# A minibinder at the surface of an anti-sigma factor antagonist

The starting design is a 93-residue minibinder that lays two helices against its target, an anti-sigma factor antagonist.

Target sequence: MSVDRADPDTAVIRVSGDLAYTTASPLHAEIDRALQARPGLLVLDFAGLQFIDSTGLSVIVHAWREGQKSGIVLRLRAVPRFLETILDMTGVTGLLARPVGPGAPVTSEPDGQPTVTA

Starting design: SLIERRIRRYKRQKYALLQEFFKKHQEQEKIFNKLLRRAARGGGSEEGALSEETREKVLQAFLRYYDEREVLLRKISVLERKIRRLERERRRQ

The binder's first helix runs from target Y21, past D53 and S54, to I86 and M89. Its second helix rests against target L57, S58, V61 and H62, with binder D67 forming a salt bridge to target R65.

All structures, and all verdicts on whether a change strengthens, weakens or maintains binding, are computed rather than measured. Each variant is compared with its parent, the best design so far.

## The first helix, from target M89 to Y21

What does R38Y do on the first helix?

Prediction: R38Y comes out ahead. The arginine has no settled contact with the target, whereas the tyrosine lies against target M89, and binder L35 gains contact with target I86 and T90. An aromatic ring plausibly suits methionine's flexible, nonpolar side chain. This variant becomes the parent.

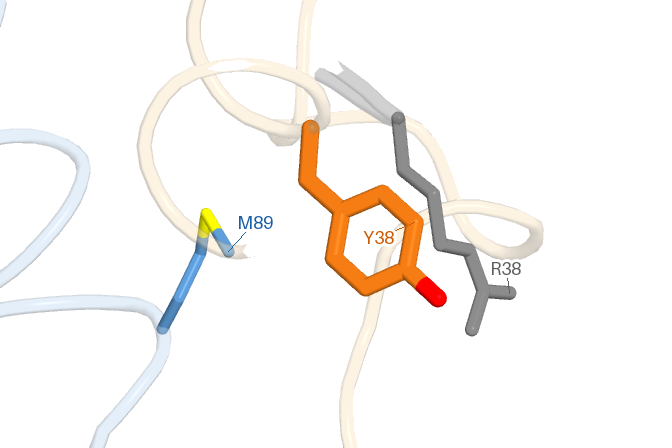
R38Y beside target M89, with the old side chain in gray, the new one in orange and the target in blue. The close-ups each come from a single predicted structure, whose polar contacts are dashed; only those that persist from model to model count as bonds in the text.

How do E29D and F32Y fare together?

Prediction: The pair has lower predicted affinity. The shorter D29 still hydrogen-bonds to target S54 but loses the bond to its backbone and the contact with target D53. Y32 keeps the ring's contacts and adds a hydrogen bond to the backbone of target I52. Lost reach at position 29 may be the cost, though neither change is tested alone.

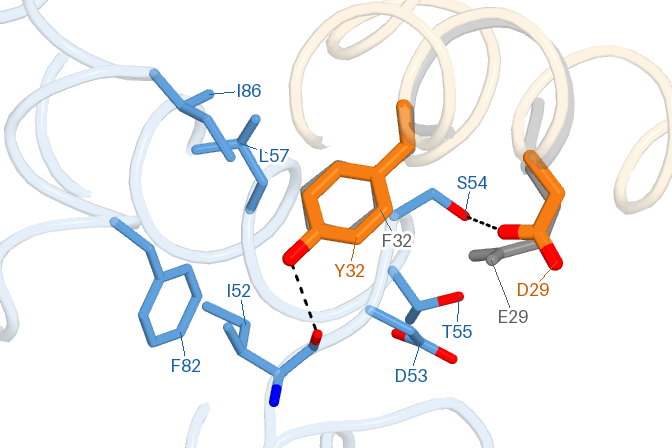
E29D and F32Y with target I52, D53, S54, L57 and I86.

What follows from L35V?

Prediction: L35V falls far behind the parent. Leucine spans target I86, M89 and T90, while valine reaches only M89. Valine is shorter and branches next to the backbone, which helices tolerate less well, so both reach and helix shape may contribute.

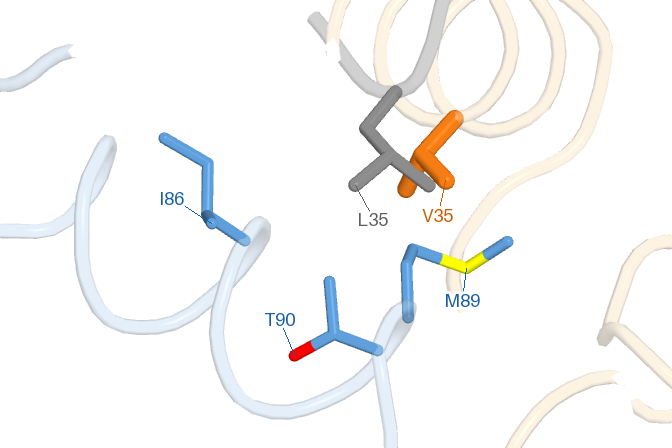
L35V with target I86, M89 and T90.

How does H25K compare?

Prediction: Computed affinity is lower with H25K. Histidine and lysine both rest on target Y21, so the contacts offer no clear explanation. A compact ring may fit against that tyrosine better than a flexible, charged chain.

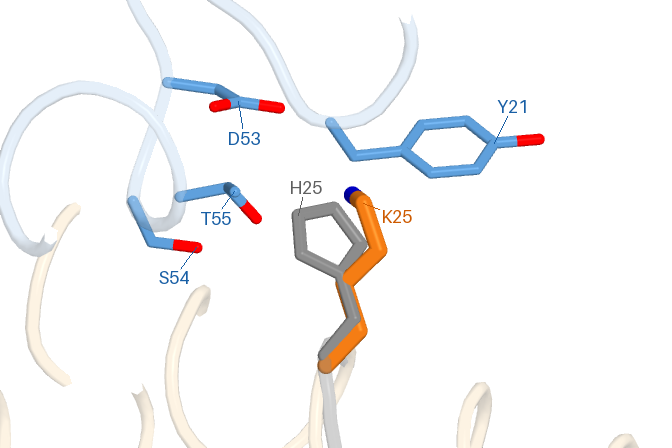
H25K with target Y21, D53, S54 and T55.

## Around target T55 and the M89 patch

What happens with R69M on the second helix?

Prediction: R69M comes out far behind. Arginine hydrogen-bonds to the backbone of target Y21 and leans on target T55. Methionine's side chain cannot donate that bond, but the variant has no reliably modelled position on the target, so the cause is uncertain.

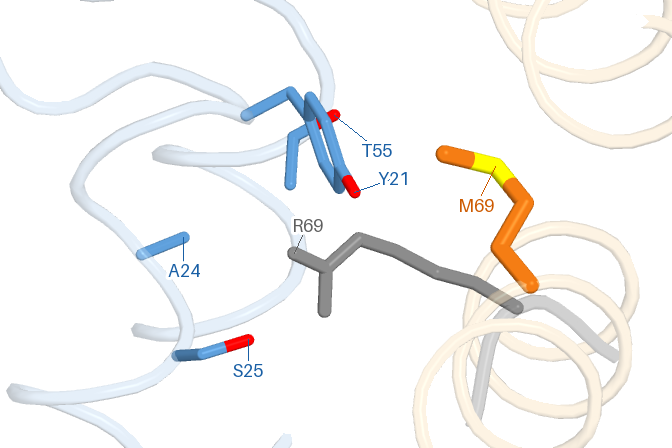
R69M with target Y21, A24, S25 and T55.

What is the effect of L35R?

Prediction: L35R leaves predicted affinity about the same, and leucine stays. Like valine, arginine touches only target M89, so the missing I86 and T90 contacts cannot alone explain L35V. Arginine's long, helix-friendly chain may compensate, as may a new salt bridge between binder E56 and target R98.

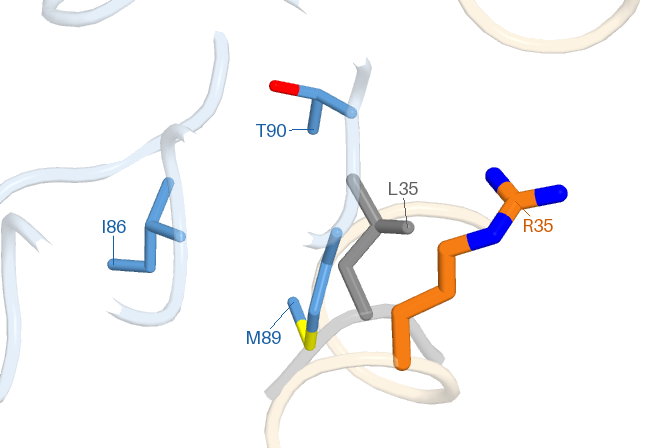
L35R with target I86, M89 and T90.

Where does R55N leave the design?

Prediction: R55N puts it behind the parent. Early in the second helix, arginine lies along target M89 and T90 and hydrogen-bonds to the M89 backbone. Asparagine retains only the T90 contact and is probably too short to make that bond.

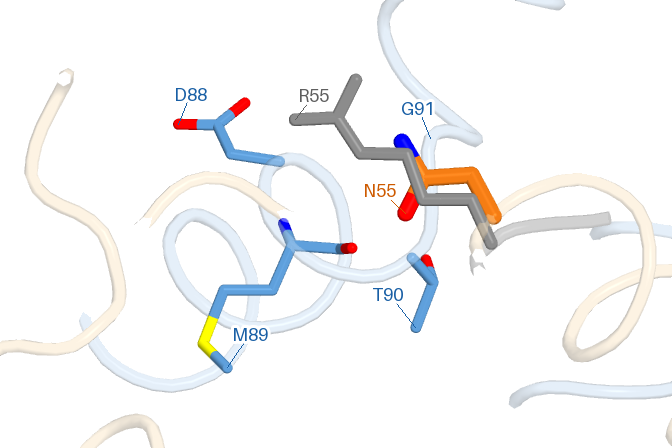
R55N with target D88, M89, T90 and G91.

What if L35W and Y66N alter both helices at once?

Prediction: Modelled affinity is much lower. W35 finds no stable contact in place of leucine's, and binder Y38 loses target M89. Y66 hydrogen-bonds to target H28 and covers S58, V59 and H62, all of which N66 only grazes. Too much bulk at one site or too little at the other could be responsible.

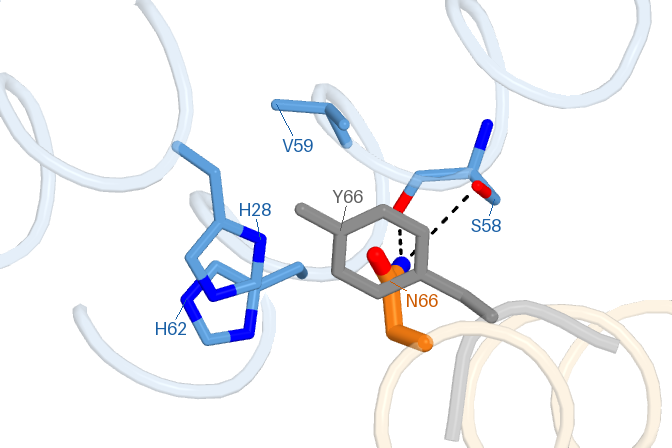
Y66N with target H28, S58, V59 and H62.

How does V58Q fare on the second helix?

Prediction: V58Q ends up far behind. Valine only skims target T90, and glutamine does little more with M89 and T90. However, binder L35 loses target I86 and T90, and binder L36 loses target F82. A longer, polar side chain here may disturb how the helices sit together.

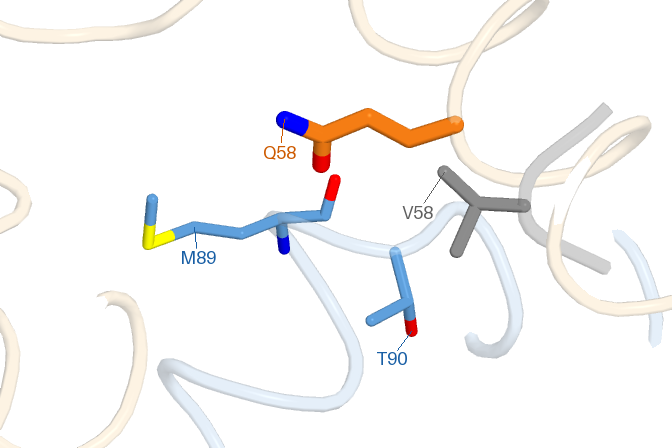
V58Q with target M89 and T90.

## The central face and the edge at target F82

What does F62R do in the middle of the interface?

Prediction: Predicted affinity is far lower for F62R. Phenylalanine sits on target S54, L57 and S58, while the arginine variant cannot be placed with confidence. Burying a charge where a nonpolar ring meets leucine is a likely penalty.

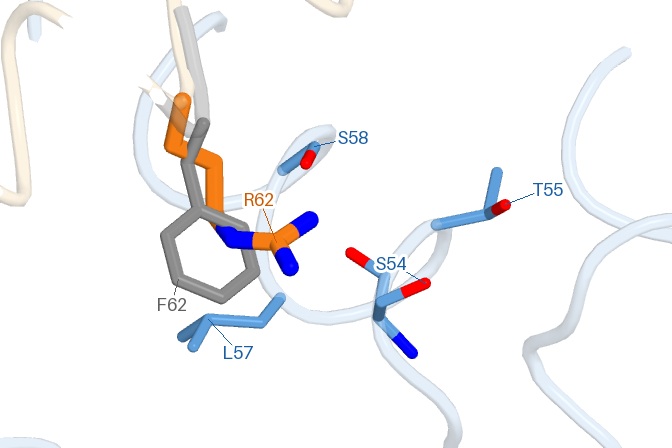
F62R, laid onto the parent's pose, with target S54, T55, L57 and S58.

How do H25L and A39F compare with the parent?

Prediction: Together they come out far behind. In the parent, H25 touches target Y21 and the small A39 meets target T85. The variant yields no trustworthy arrangement. Losing the histidine ring or crowding position 39 might explain this, but the effects cannot be separated.

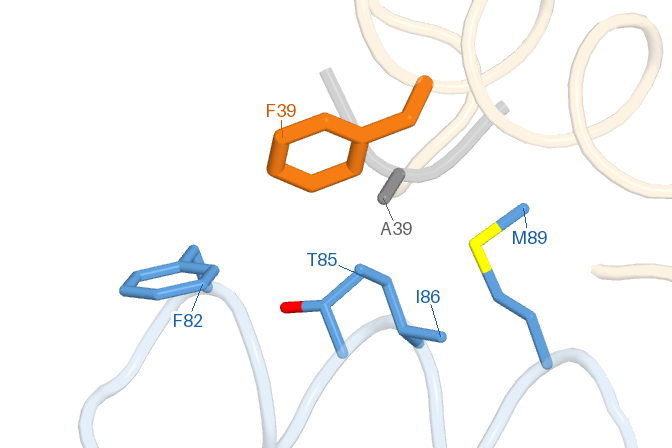
A39F with target F82, T85, I86 and M89.

What comes of pairing L36W with Y38V?

Prediction: The pair has much lower computed affinity. W36 still meets target F82 and I86, and V38 still meets target M89. Nearby, binder L35 loses target I86 and T90, and binder R55 no longer rests on T90. The altered sizes may shift the first helix, though neither change can be singled out.

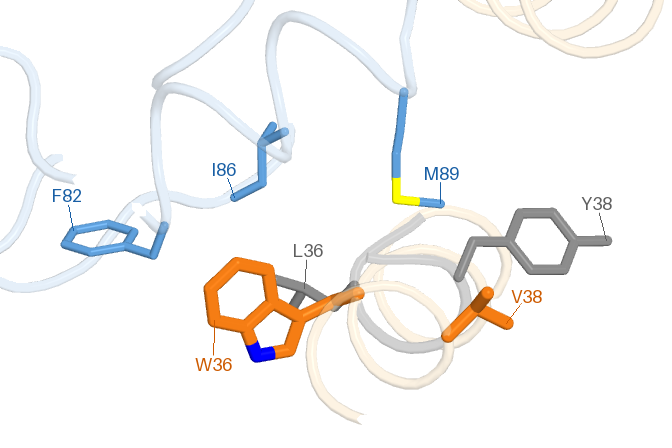
L36W and Y38V with target F82, I86 and M89.

## The second helix at target H28 and T55

What is the effect of E70Q?

Prediction: Predicted affinity is higher with E70Q. Glutamate simply touches target H28, whereas glutamine also hydrogen-bonds to it. An amide can both donate and accept, which may suit histidine. Binder Y66 gains a hydrogen bond to target H62, although binder F62 loses its backbone bond to target S58. E70Q joins R38Y in the parent.

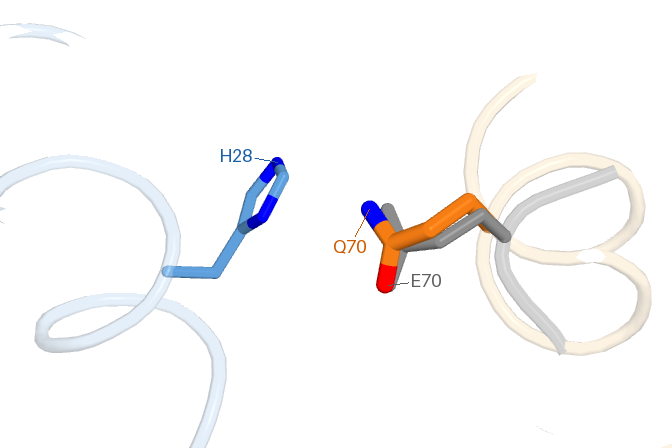
E70Q beside target H28.

What happens with Y65S?

Prediction: Y65S drops far behind the new parent. Tyrosine hydrogen-bonds to target T55 and lies over T55 and S58, while serine makes no lasting contact. Both carry a hydroxyl, so the ring's reach and surface probably matter. New contacts from binder Y66 and R69 to target T55 apparently do not make up the loss.

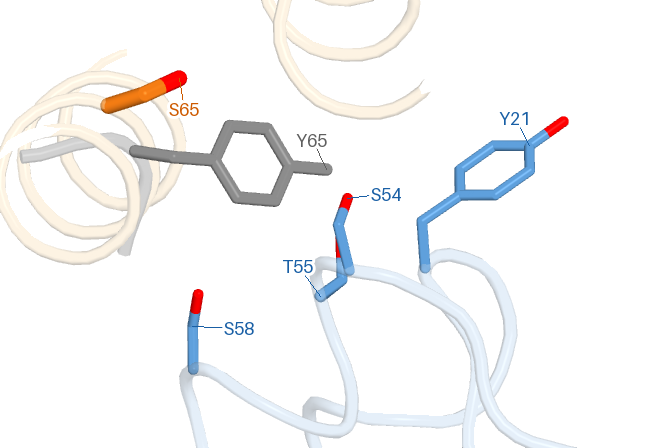
Y65S with target Y21, S54, T55 and S58.

## The first helix at target Y21, S54 and I86

How do F21A and L36K fare together?

Prediction: The pair comes out ahead and is carried forward. F21 rests on target Y21 and L36 on target F82 and I86, whereas A21 and K36 only brush Y21 and I86, respectively. Binder F22 gains a backbone hydrogen bond with target Y21, perhaps because the neighbouring ring is gone. The contacts otherwise explain little, and neither change can be credited alone.

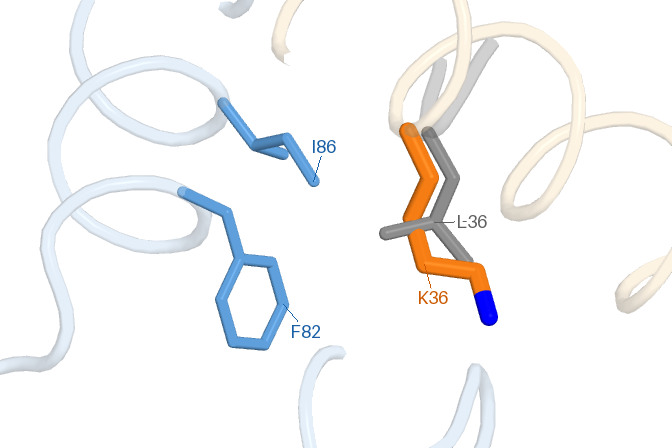
L36K with target F82 and I86.

What does K36R do in this parent?

Prediction: K36R comes out about level, so lysine stays. Arginine makes fuller contact with target I86, and binder E29 settles against target S54. Either long, positive side chain seems acceptable at this edge.

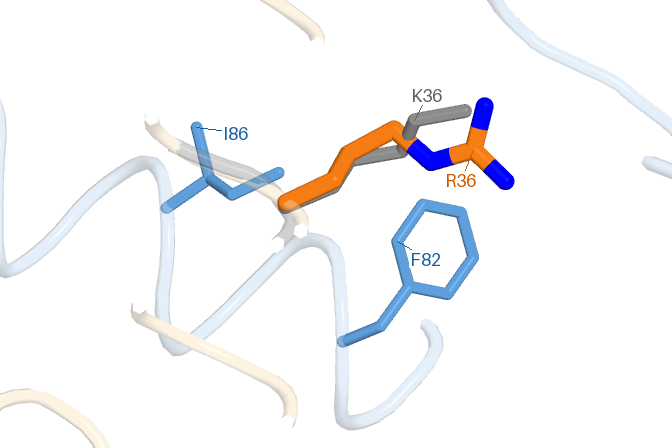
K36R with target F82 and I86.

What if F32Y is paired with Q28A?

Prediction: Expected affinity is essentially unchanged, and neither change is kept. A28 largely gives up glutamine's contact with target S54, while Y32 again hydrogen-bonds to the backbone of target I52. The effects may cancel or both be small. This points toward E29D as the liability in the earlier pairing, without proving it.

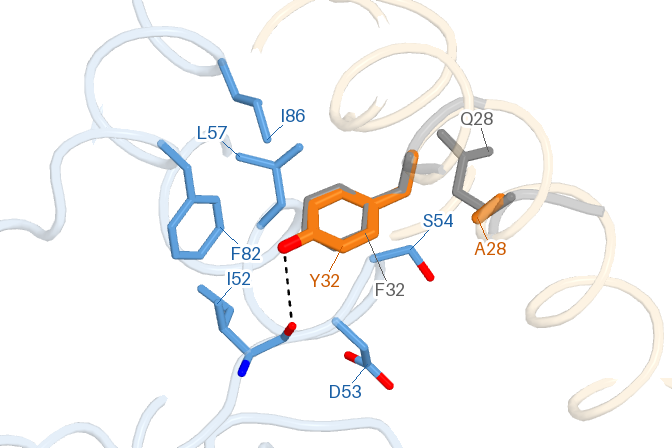
Q28A and F32Y with target I52, D53, S54, L57 and I86.

## The rim near target S25 and H28

How does R69L compare?

Prediction: R69L roughly ties with the parent and is not adopted. Leucine loses arginine's hydrogen bond to the backbone of target Y21 and scarcely reaches Y21 or T55. That bond therefore looks dispensable in this parent, and the contacts leave the large drop with R69M in an earlier parent unexplained.

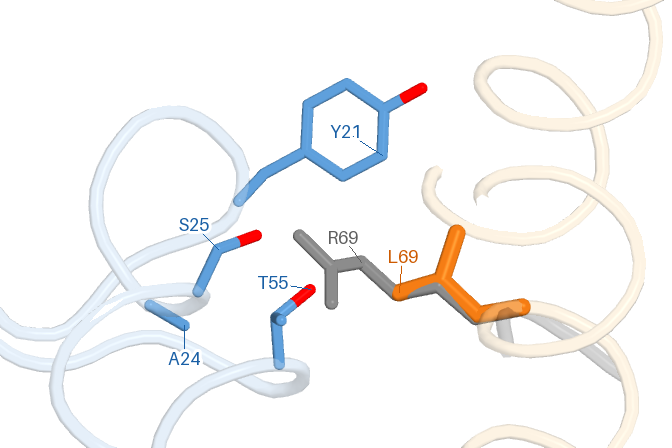
R69L with target Y21, A24, S25 and T55.

What follows from Y66N with Q70T?

Prediction: Modelled affinity holds about steady, and the parent is retained. N66 covers less surface than tyrosine but keeps the hydrogen bonds to target H28 and H62. T70 loses glutamine's bond to H28, while binder R69 gains one to target S25. Tolerance of Y66N here suggests that L35W drove the earlier drop, though the parents differ.

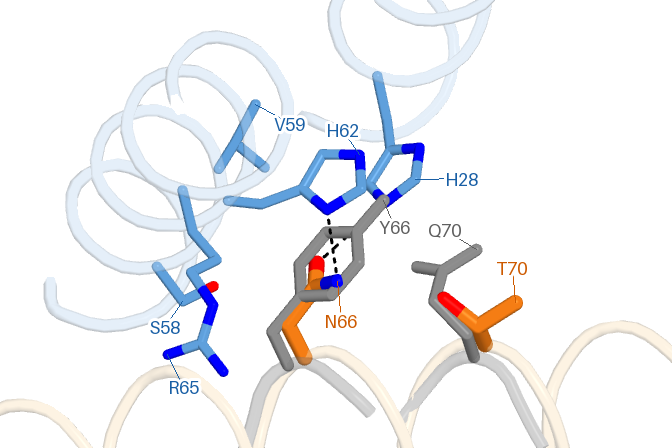
Y66N and Q70T with target H28, S58, V59, H62 and R65.

## The whole interface

The best design overall carries F21A, L36K, R38Y and E70Q, and it comes out far ahead of the start in the prediction, with a confidently modelled interface.

Final design: SLIERRIRRYKRQKYALLQEAFKKHQEQEKIFNKLKRYAARGGGSEEGALSEETREKVLQAFLRYYDERQVLLRKISVLERKIRRLERERRRQ

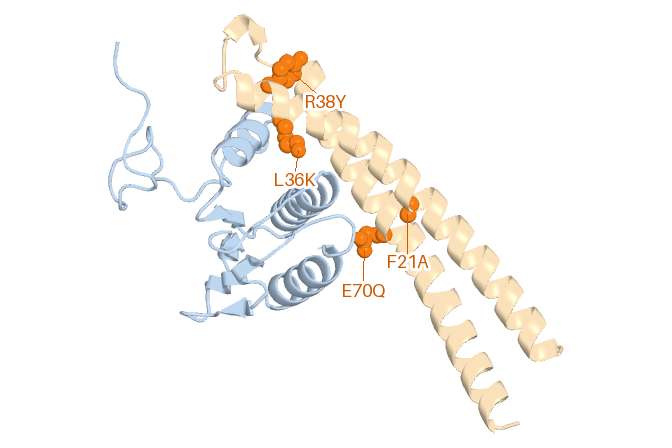
The final complex, with the target in pale blue, the binder in pale orange and the side chains that differ from the start as orange spheres.

The predictions favor an aromatic centre, with binder F32, F62 and Y65 covering the target's stretch from I52 to S58. At the target's M89 patch, they favor tyrosine at binder position 38, leucine at 35 (arginine is tolerated) and a long arginine at 55, with the small, nonpolar V58 nearby.

Around this centre, the favored design places polar groups within reach of partners: binder H25 at target T55, E29 at target S54, Y66 and Q70 at target H28, and D67 at target R65. There is some freedom at the edges, where binder position 36 accepts lysine or arginine, and positions 66 and 70 accept smaller polar residues as a pair.

The predictions argue against shortening binder L35 to valine, R55 to asparagine or Y65 to serine. They also disfavor lysine at 25, glutamine at 58, arginine at 62 and, for unclear reasons, methionine at 69. Large rings at 35, 36 or 39 deserve caution too, although each appears only alongside another change.